# Mutating a minibinder against a Methanosphaera FMN reductase-like protein

The target was the NADPH-dependent FMN reductase-like domain-containing protein from Methanosphaera.

Target sequence: MDAISIIASSRRNGNCKQIVDKITEGIIENGGTNNIYFIEDMNIRGCQGCRRCKDLDNPTKCILDDDFNRVMEKIEEGRALIFAAPNYFGEINAQGHLFMDRFFSMTKTTPNRLKDNPKAVIIHTYGASQGHYDEYINSRTRRFTSIGFDVVDVLSVGENKPSKGDGSKVLLKAKEIGLNL

Starting binder sequence: QPPDTASMTDEDIDAYVERSQQELLAEAEERGDDDGEEGAEYREDIARFAEQLLQRLRERRARLNQ

The two are predicted to dock like this:
């Protein structure tokens, strides 16, 4: 399976990147590729609320023709999405929301909704105890399924993240996810 | 480097899987995760991963050689 990874964290060697690197190892071992991008490096604007994508006579992709549209084109070509975001102050961080807000352009209209239900993996890292944000991340997962993703894995990473003493188990699970994608 | 799965013999696959296990163990050693009950549990997790890797390599080899 070929994949594209979107990392919302700005930390180049942080927990999100380390986890995505392990997923990449598993993908490669099963003969796939993974192209990794940090949102901070991308030309992506937030949703402008213009509703041009919802024009009933001619529904179109988002008129902000930036890197969000490039990512979604690759997904439509058959790539899986790996979305990795940290929790800042009880929420997925601002960069993660920047990307997710653009999903509005793809809800409930046949021309804009993802066809063939491409796979997605969601990685959520946080400082609270393991499980603290399980209901939160389940709610956010629905944002992905609502536009046509098949969310095949959600990796919820609390106190066992790579920067803490029990990081080996999380990294092995990440590698397994990549192997089986 | 991705493995050249189509050309691997059964012995090549076994060696690749063994090397993967040793690398995972070495990484855990570097993190200090290899000792005690958690280290033992991790070794069991590695064994389960190794079984999956073996299966995926064999399946991919079969697909590529059809």
């Amino acid at each position: 399976m070929d994949a594209i990874s979107i990392i919302a964290s700005s930390r180049r060697n942080g927990n999100c990147k380390q986890i995505v690197d392990k997923i990449t190892e598993g993908i490669i071992e099963n003969g796939g590729t993974n192209n990794i991008y940090f949102i901070e490096d991308m030309n992506i604007r937030g949703c402008q609320g213009c509703r041009r994508c919802k024009d009933l006579d001619n529904p179109t992709k988002c008129i902000l023709d930036d890197d969000f549209n490039r990512v979604m084109e690759k997904i439509e070509e058959g790539r899986a999405l790996i979305f990795a975001a940290p929790n800042y102050f009880g929420e997925i961080n601002a960069q993660g929301h920047l990307f997710m807000d653009r999903f509005f352009s793809m809800t409930k209209t046949t021309p804009n909704r993802l066809k063939d239900n491409p796979k997605a993996v969601i990685i959520h890292t946080y400082g609270a105890s393991q499980g603290h944000y399980d209901e939160y991340i389940n709610s956010r997962t629905r944002r992905f399924t609502s536009i046509g993703f098949d969310v095949v894995d959600v990796l919820s990473v609390g106190e066992n993240k790579p920067s803490k003493g029990d990081g080996s188990k999380v990294l092995l699970k990440a590698k397994e996810i990549g192997l089986n994608l | 480097q991705p493995p050249d799965t189509a050309s691997m013999t059964d012995e090549d696959i076994d060696a690749y899987v063994e090397r993967s296990q040793q690398e995972l163990l070495a990484e855990a050693e570097e993190r200090g995760d290899d000792d005690g009950e958690e280290g033992a549990e991790y070794r069991e997790d590695i064994a389960r991963f190794a079984e999956q890797l073996l299966q995926r390599l064999r399946e991919r080899r079969a697909r590529l050689n059809q």

Every structure and binding outcome below came from computation rather than experiment.

## Round 1: D33Y+R60T

Binder loop residue D33 hydrogen-bonded to the backbone and side chain of target S168, and R60, in helix 2, rested against target G31. The short version of the prediction: likely worse binding.

Y33 lay against target D166 and S168 without the hydrogen bonds, T60 only grazed target N30, and binder E27 lost its salt bridge to target K22. Packing apparently could not replace these polar contacts. The starting design was kept.

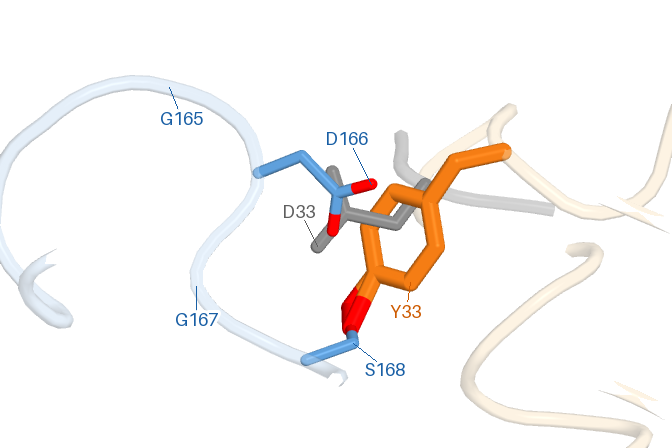
D33Y, with the old side chain gray, the new one orange, and target G165, D166, G167 and S168 blue. Dashes in these pictures mark polar contacts in a single prediction; the text counts only contacts that most of the models share.

## Round 2: L24F+D45F

L24, in binder helix 1, packed against target L172, while D45, in helix 2, brushed target K169 and L172. The pair was evaluated for its effect on binding, and the computed call was strongly unfavorable.

The variant could not be placed reliably on the target. The added rings may have crowded target L172.

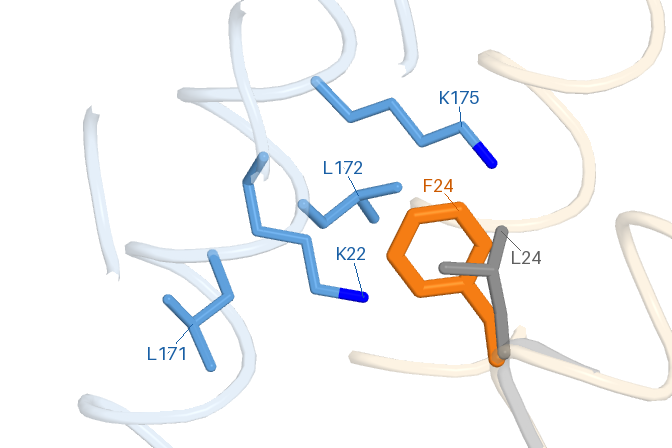
L24F beside target K22, L171, L172 and K175.

## Round 3: A28S+Q52F

Binder A28, in helix 1, scarcely reached target S168, whereas Q52, in helix 2, hydrogen-bonded to target E176 and N180. The variant showed greatly reduced predicted binding.

No dependable complex emerged. Phenylalanine cannot make an amide's hydrogen bonds, which is a plausible cause, although A28S may have contributed.

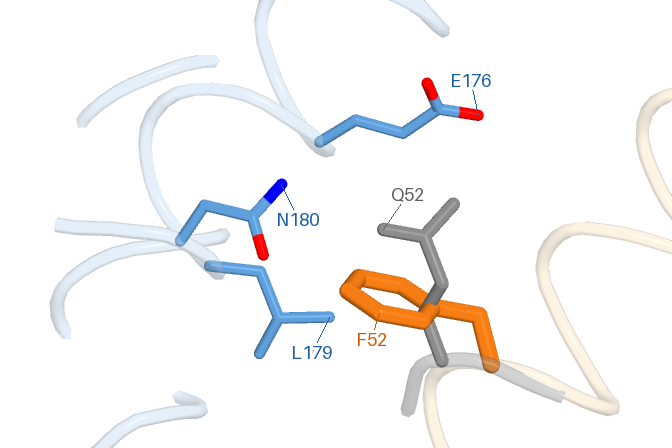
Q52F beside target E176, L179 and N180.

## Round 4: R60N

R60, near the end of binder helix 2, leaned on target loop residue G31. With R60N introduced, the predicted verdict was a large improvement, and this became the best design so far.

N60 hydrogen-bonded to both the backbone and side chain of target N30. A short amide that can donate and accept hydrogen bonds probably suited this spot better than a long, flexible arginine. The gain came despite binder Y16 losing its hydrogen bond to target E29, and binder R56 its packing against target N180.

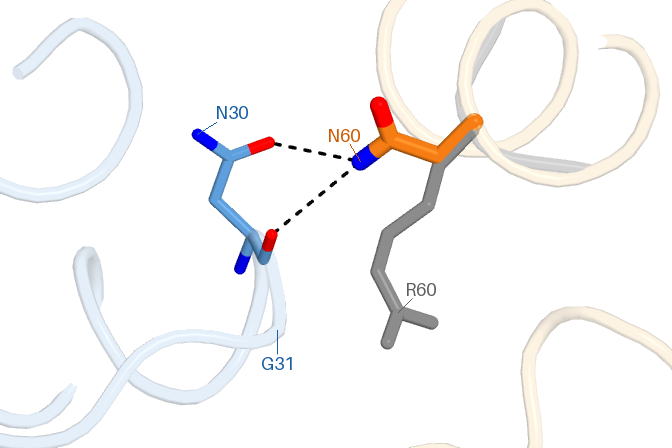
R60N beside target N30 and G31.

## Round 5: R31V+D33G

Binder R31, in helix 1, and D33, in the following loop, both hydrogen-bonded to target S168. In short, binding was predicted to be far worse.

The model gave no trustworthy arrangement. Neither replacement has a polar side chain, so the hold on target S168 was probably lost, and glycine may also have loosened the loop.

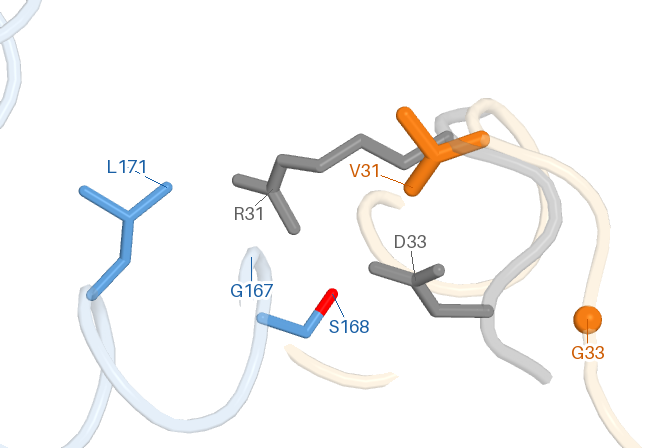
R31V+D33G laid onto the earlier design's pose, beside target G167, S168 and L171.

## Round 6: P3L+E23S

P3, in the binder's N-terminal loop, touched target E29, while E23, in helix 1, had no lasting target contact. On evaluation, the computed call was favorable, and both mutations joined R60N.

L3 still touched target E29 and formed a main-chain hydrogen bond with target I28. Binder P2 moved from target I28 to G31, G32 and T33. Replacing proline frees the backbone and supplies an amide hydrogen, which may explain the gain, but neither mutation was tested alone.

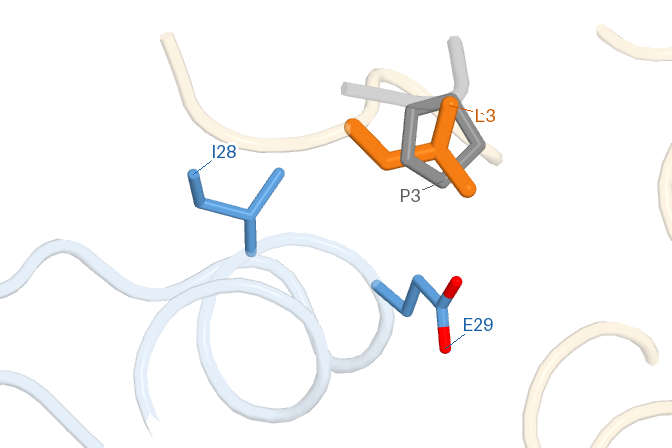
P3L beside target I28 and E29.

## Round 7: L24Q+N60S

Binder L24 made a hydrophobic contact with target L172, and N60 hydrogen-bonded to target N30. The variant showed sharply reduced binding in the prediction.

Its position on the target was uncertain. Glutamine may have spoiled the leucine pairing, and serine may have been too short to reproduce the bonds of N60.

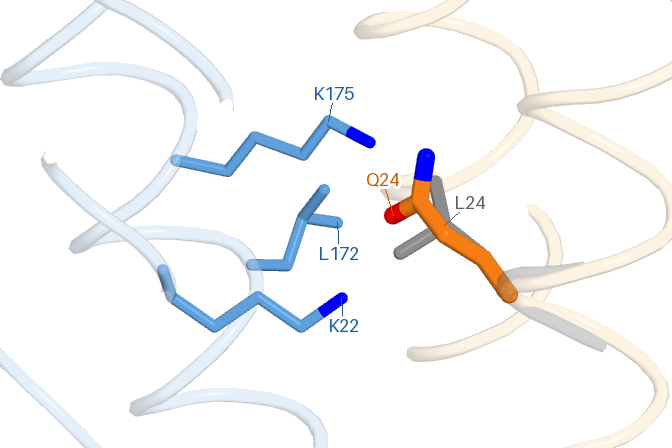
L24Q laid onto the earlier design's pose, beside target K22, L172 and K175.

## Round 8: Y16F+D33F

Y16, in binder helix 1, hydrogen-bonded to target E29 in the best design so far. Binder D33 bonded to target G167 and S168, though it sat near the like-charged target D166. With both phenylalanines introduced, the predicted verdict was severe impairment.

F16 lay against target E29 and F33 against target D166, S168 and K169, all without hydrogen bonds. Binder L3 also lost its bond to target I28. Removing the charge repulsion apparently did not repay these losses.

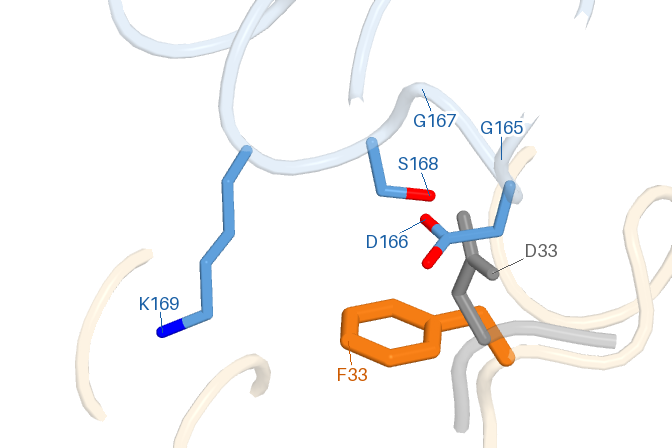
D33F beside target G165 through K169.

## Round 9: F49Y

F49, in binder helix 2, lay across target helix residues L172, K175, E176 and L179. The short version for F49Y: worse predicted binding.

Y49 kept that packing, and both it and binder S20 gained hydrogen bonds to target E29. However, binder P2 left target G31 and G32, and binder L3 lost its bond to target I28. In this sequence, the losses may have outweighed the gains.

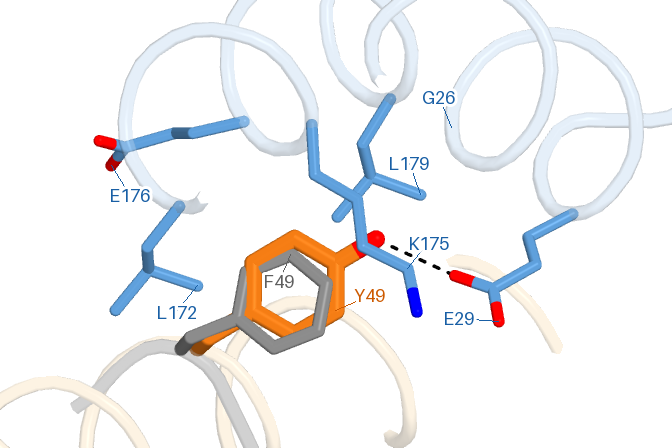
F49Y among target E29, L172, K175, E176 and L179.

## Round 10: D33V

Binder D33 hydrogen-bonded to the backbone of target G167 and S168, and to that serine's hydroxyl. When D33V was evaluated, the computed call was strongly unfavorable.

V33 merely skimmed target G165 and S168, and binder R56 lost hydrogen bonds to target N30 and L179. Aspartate is well suited to capping the exposed backbone amides at the start of a helix, and it probably served the target helix in this way. Valine cannot.

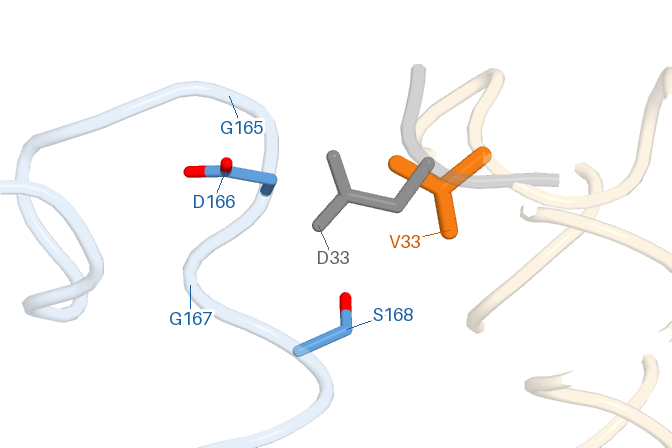
D33V beside target G165 through S168.

## Round 11: L3K+E27Q

Binder L3 contacted target I28 and E29, while E27, in helix 1, formed a salt bridge with target K22 near the acidic target E25. The variant showed much weaker modelled binding.

The binder shifted, leaving K3 without a stable contact and taking P2 off target G31, G32 and T33. Q27 hydrogen-bonded to target K22 but offered no opposite charge. Either the released N-terminus or the missing salt bridge could have been responsible.

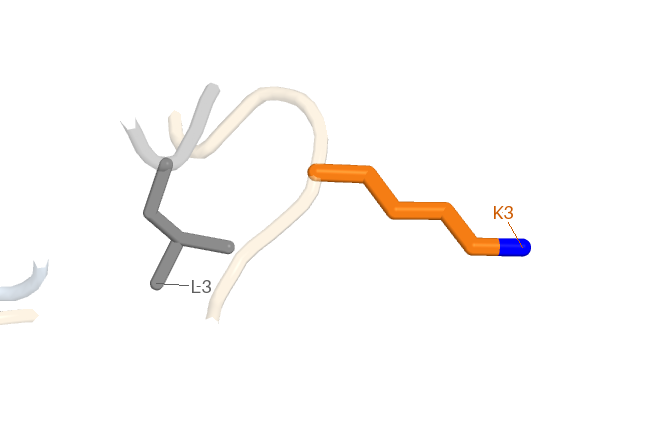
L3K, with the old binder laid onto the new pose and no target residue near enough to draw.

## Round 12: Y42K+F49I

In binder helix 2, Y42 covered target S168, K169 and L172, and F49 spanned target L172, K175, E176 and L179. With both rings replaced, the predicted verdict was a large impairment.

K42 hydrogen-bonded to target S168 but put a positive charge beside target K169, and I49 no longer reached target E176 or L179. New contacts, including a salt bridge from binder R48 to target E176, apparently could not make up for the broad aromatic surfaces and the packing that binder P2 also lost.

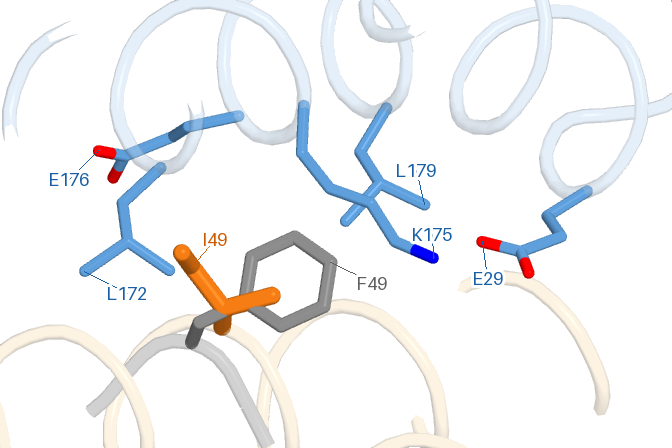
F49I among target E29, L172, K175, E176 and L179.

## Round 13: E38D+F49W

E38, in binder helix 2, sat near the similarly charged target D166, and F49 occupied the patch between target L172 and L179. In brief, far worse binding was predicted.

No reliable complex was obtained. Tryptophan may have been too bulky for the patch, though its effect could not be separated from that of E38D.

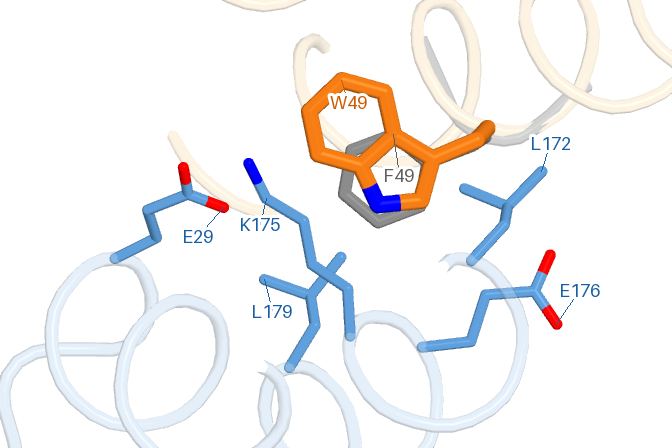
F49W laid onto the earlier design's pose, among target E29, L172, K175, E176 and L179.

## Round 14: D33H

Binder D33 held target G167 and S168 through hydrogen bonds. D33H was evaluated for its effect on binding, and the prediction was heavily unfavorable.

H33 made only glancing contact with target S168. Binder Y42 gained a bond to that residue's backbone, while binder R56 lost its bond to target N30. Polarity alone seemed insufficient, perhaps because histidine lacks the compact shape and negative charge of aspartate.

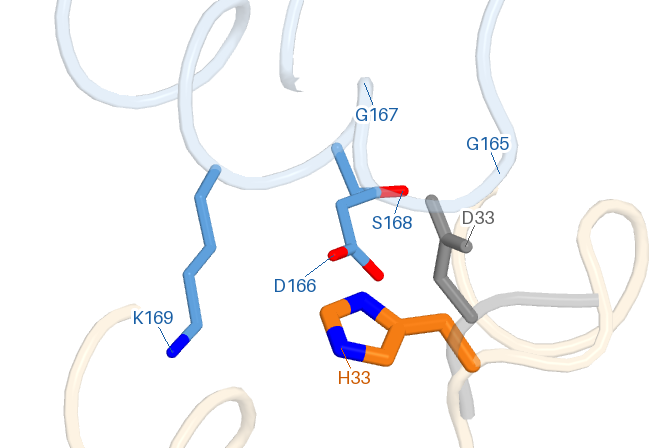
D33H beside target G165 through K169.

## Round 15: I46V+F49Y

Binder I46 lightly touched target L172, and F49, a turn further along helix 2, packed against target L172, K175, E176 and L179. The variant showed improved predicted binding and became the best design so far.

As in round 9, Y49 kept its packing, binder Y49 and S20 bonded to target E29, and the same N-terminal contacts were lost. This time binder L24 also packed against target K175. The two variants differed only by I46V, so valine made the difference in the presence of tyrosine. Its own target contact remained marginal and does not explain this, but the smaller side chain may have let its neighbors settle better.

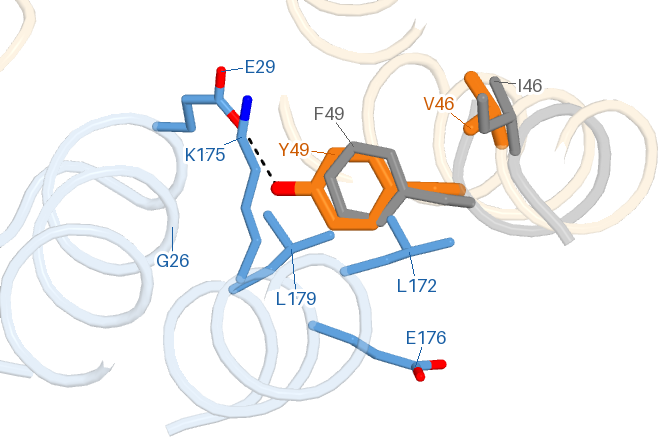
I46V+F49Y near target E29, L172, K175, E176 and L179.

## Round 16: L53N

L53, in binder helix 2, rested against target E29. With L53N introduced, the computed verdict was a major impairment.

N53 kept the contact, and both it and binder Y16 gained hydrogen bonds to target E29, so the contacts do not account for the result. Partly burying a polar amide in place of leucine may have cost more than the bonds returned.

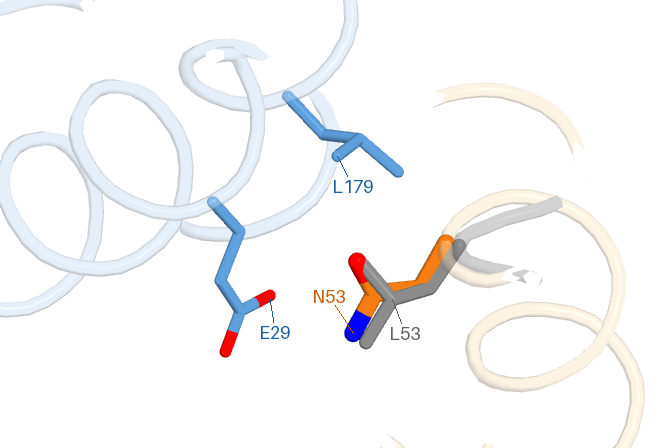
L53N beside target E29 and L179.

## Round 17: E38H+Q52Y

Binder E38 lay near the negative charge of target D166, and Q52 hydrogen-bonded to target E176 and N180. The short version of the prediction: likely weaker binding.

H38 hardly met target D166. Y52 packed against target L179 and N180 and bonded to the latter, but not to target E176. Some N-terminal contacts returned, yet binder L24 lost target K175, and binder R56 lost contacts with target N30 and N180. The larger ring may have displaced the nearby R56.

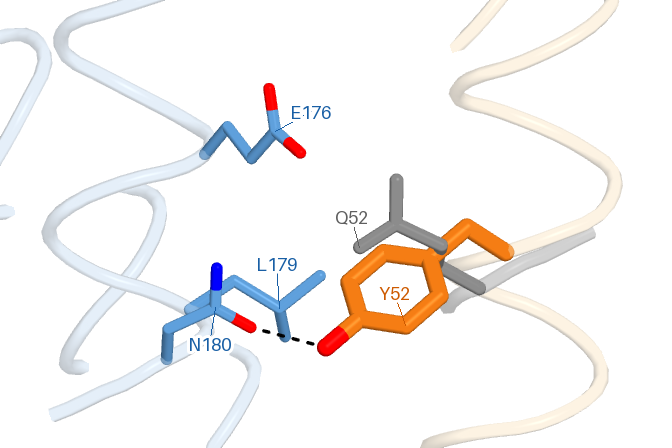
Q52Y beside target E176, L179 and N180.

## Round 18: P2W+D45S

Binder P2 sat against target strand residue T33, and D45 just brushed target L172. The pair was evaluated, and the call on predicted binding was strongly unfavorable.

W2 gave up target T33 for a faint contact with target I28, while S45 remained peripheral. These small changes hardly explain so large a drop. Proline may have steadied the terminus, or D45 may have supported the binder's helix.

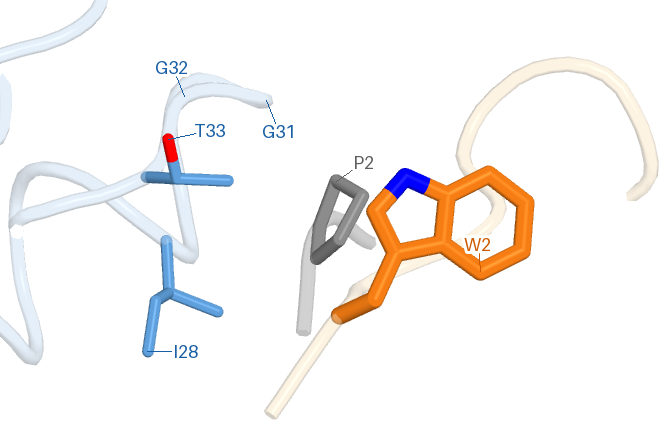
P2W beside target I28, G31, G32 and T33.

## P3L+E23S+I46V+F49Y+R60N

The best design overall came from round 15. It had a confidently modelled interface and was predicted to bind far better than the start.

Final binder sequence: QPLDTASMTDEDIDAYVERSQQSLLAEAEERGDDDGEEGAEYREDVARYAEQLLQRLRENRARLNQ

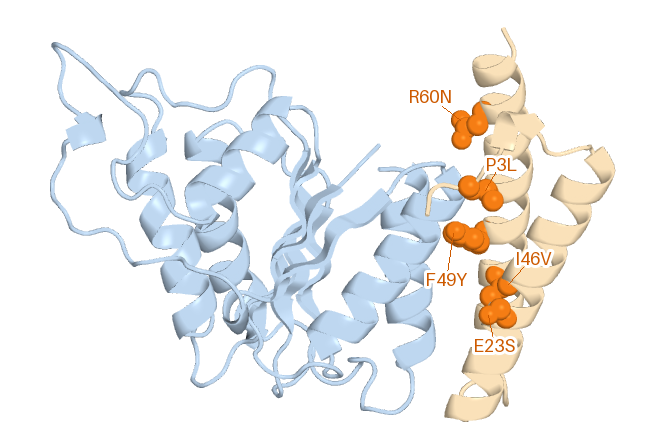
The final complex, with the target pale blue, the binder pale orange, and side chains that differ from the start as orange spheres.

## What the target wants from a binder

The predictions favored short polar side chains at both ends of the interface: binder D33 at target S168, and binder N60 at target N30. Single mutations supported both choices, and every variant that replaced D33 fared worse.

Between them, the predictions favored binder L24, Y42 and an aromatic residue at position 49 around target L172, with binder L53 against target E29. Tyrosine at 49 came out ahead only alongside V46. The best design also used binder E27 and E41 to pair with target K22 and K169, Q52 and R56 to bond around target N180, and P2 and L3 to pack near target T33 and E29. Evidence for these supporting positions was weaker, since they were mutated only in pairs or not at all.

The predictions disfavored asparagine at binder position 53, along with variants carrying a bulkier or polar residue at 24, isoleucine or tryptophan at 49, or a ring at 52. Added hydrogen bonds were no guarantee of better predicted binding.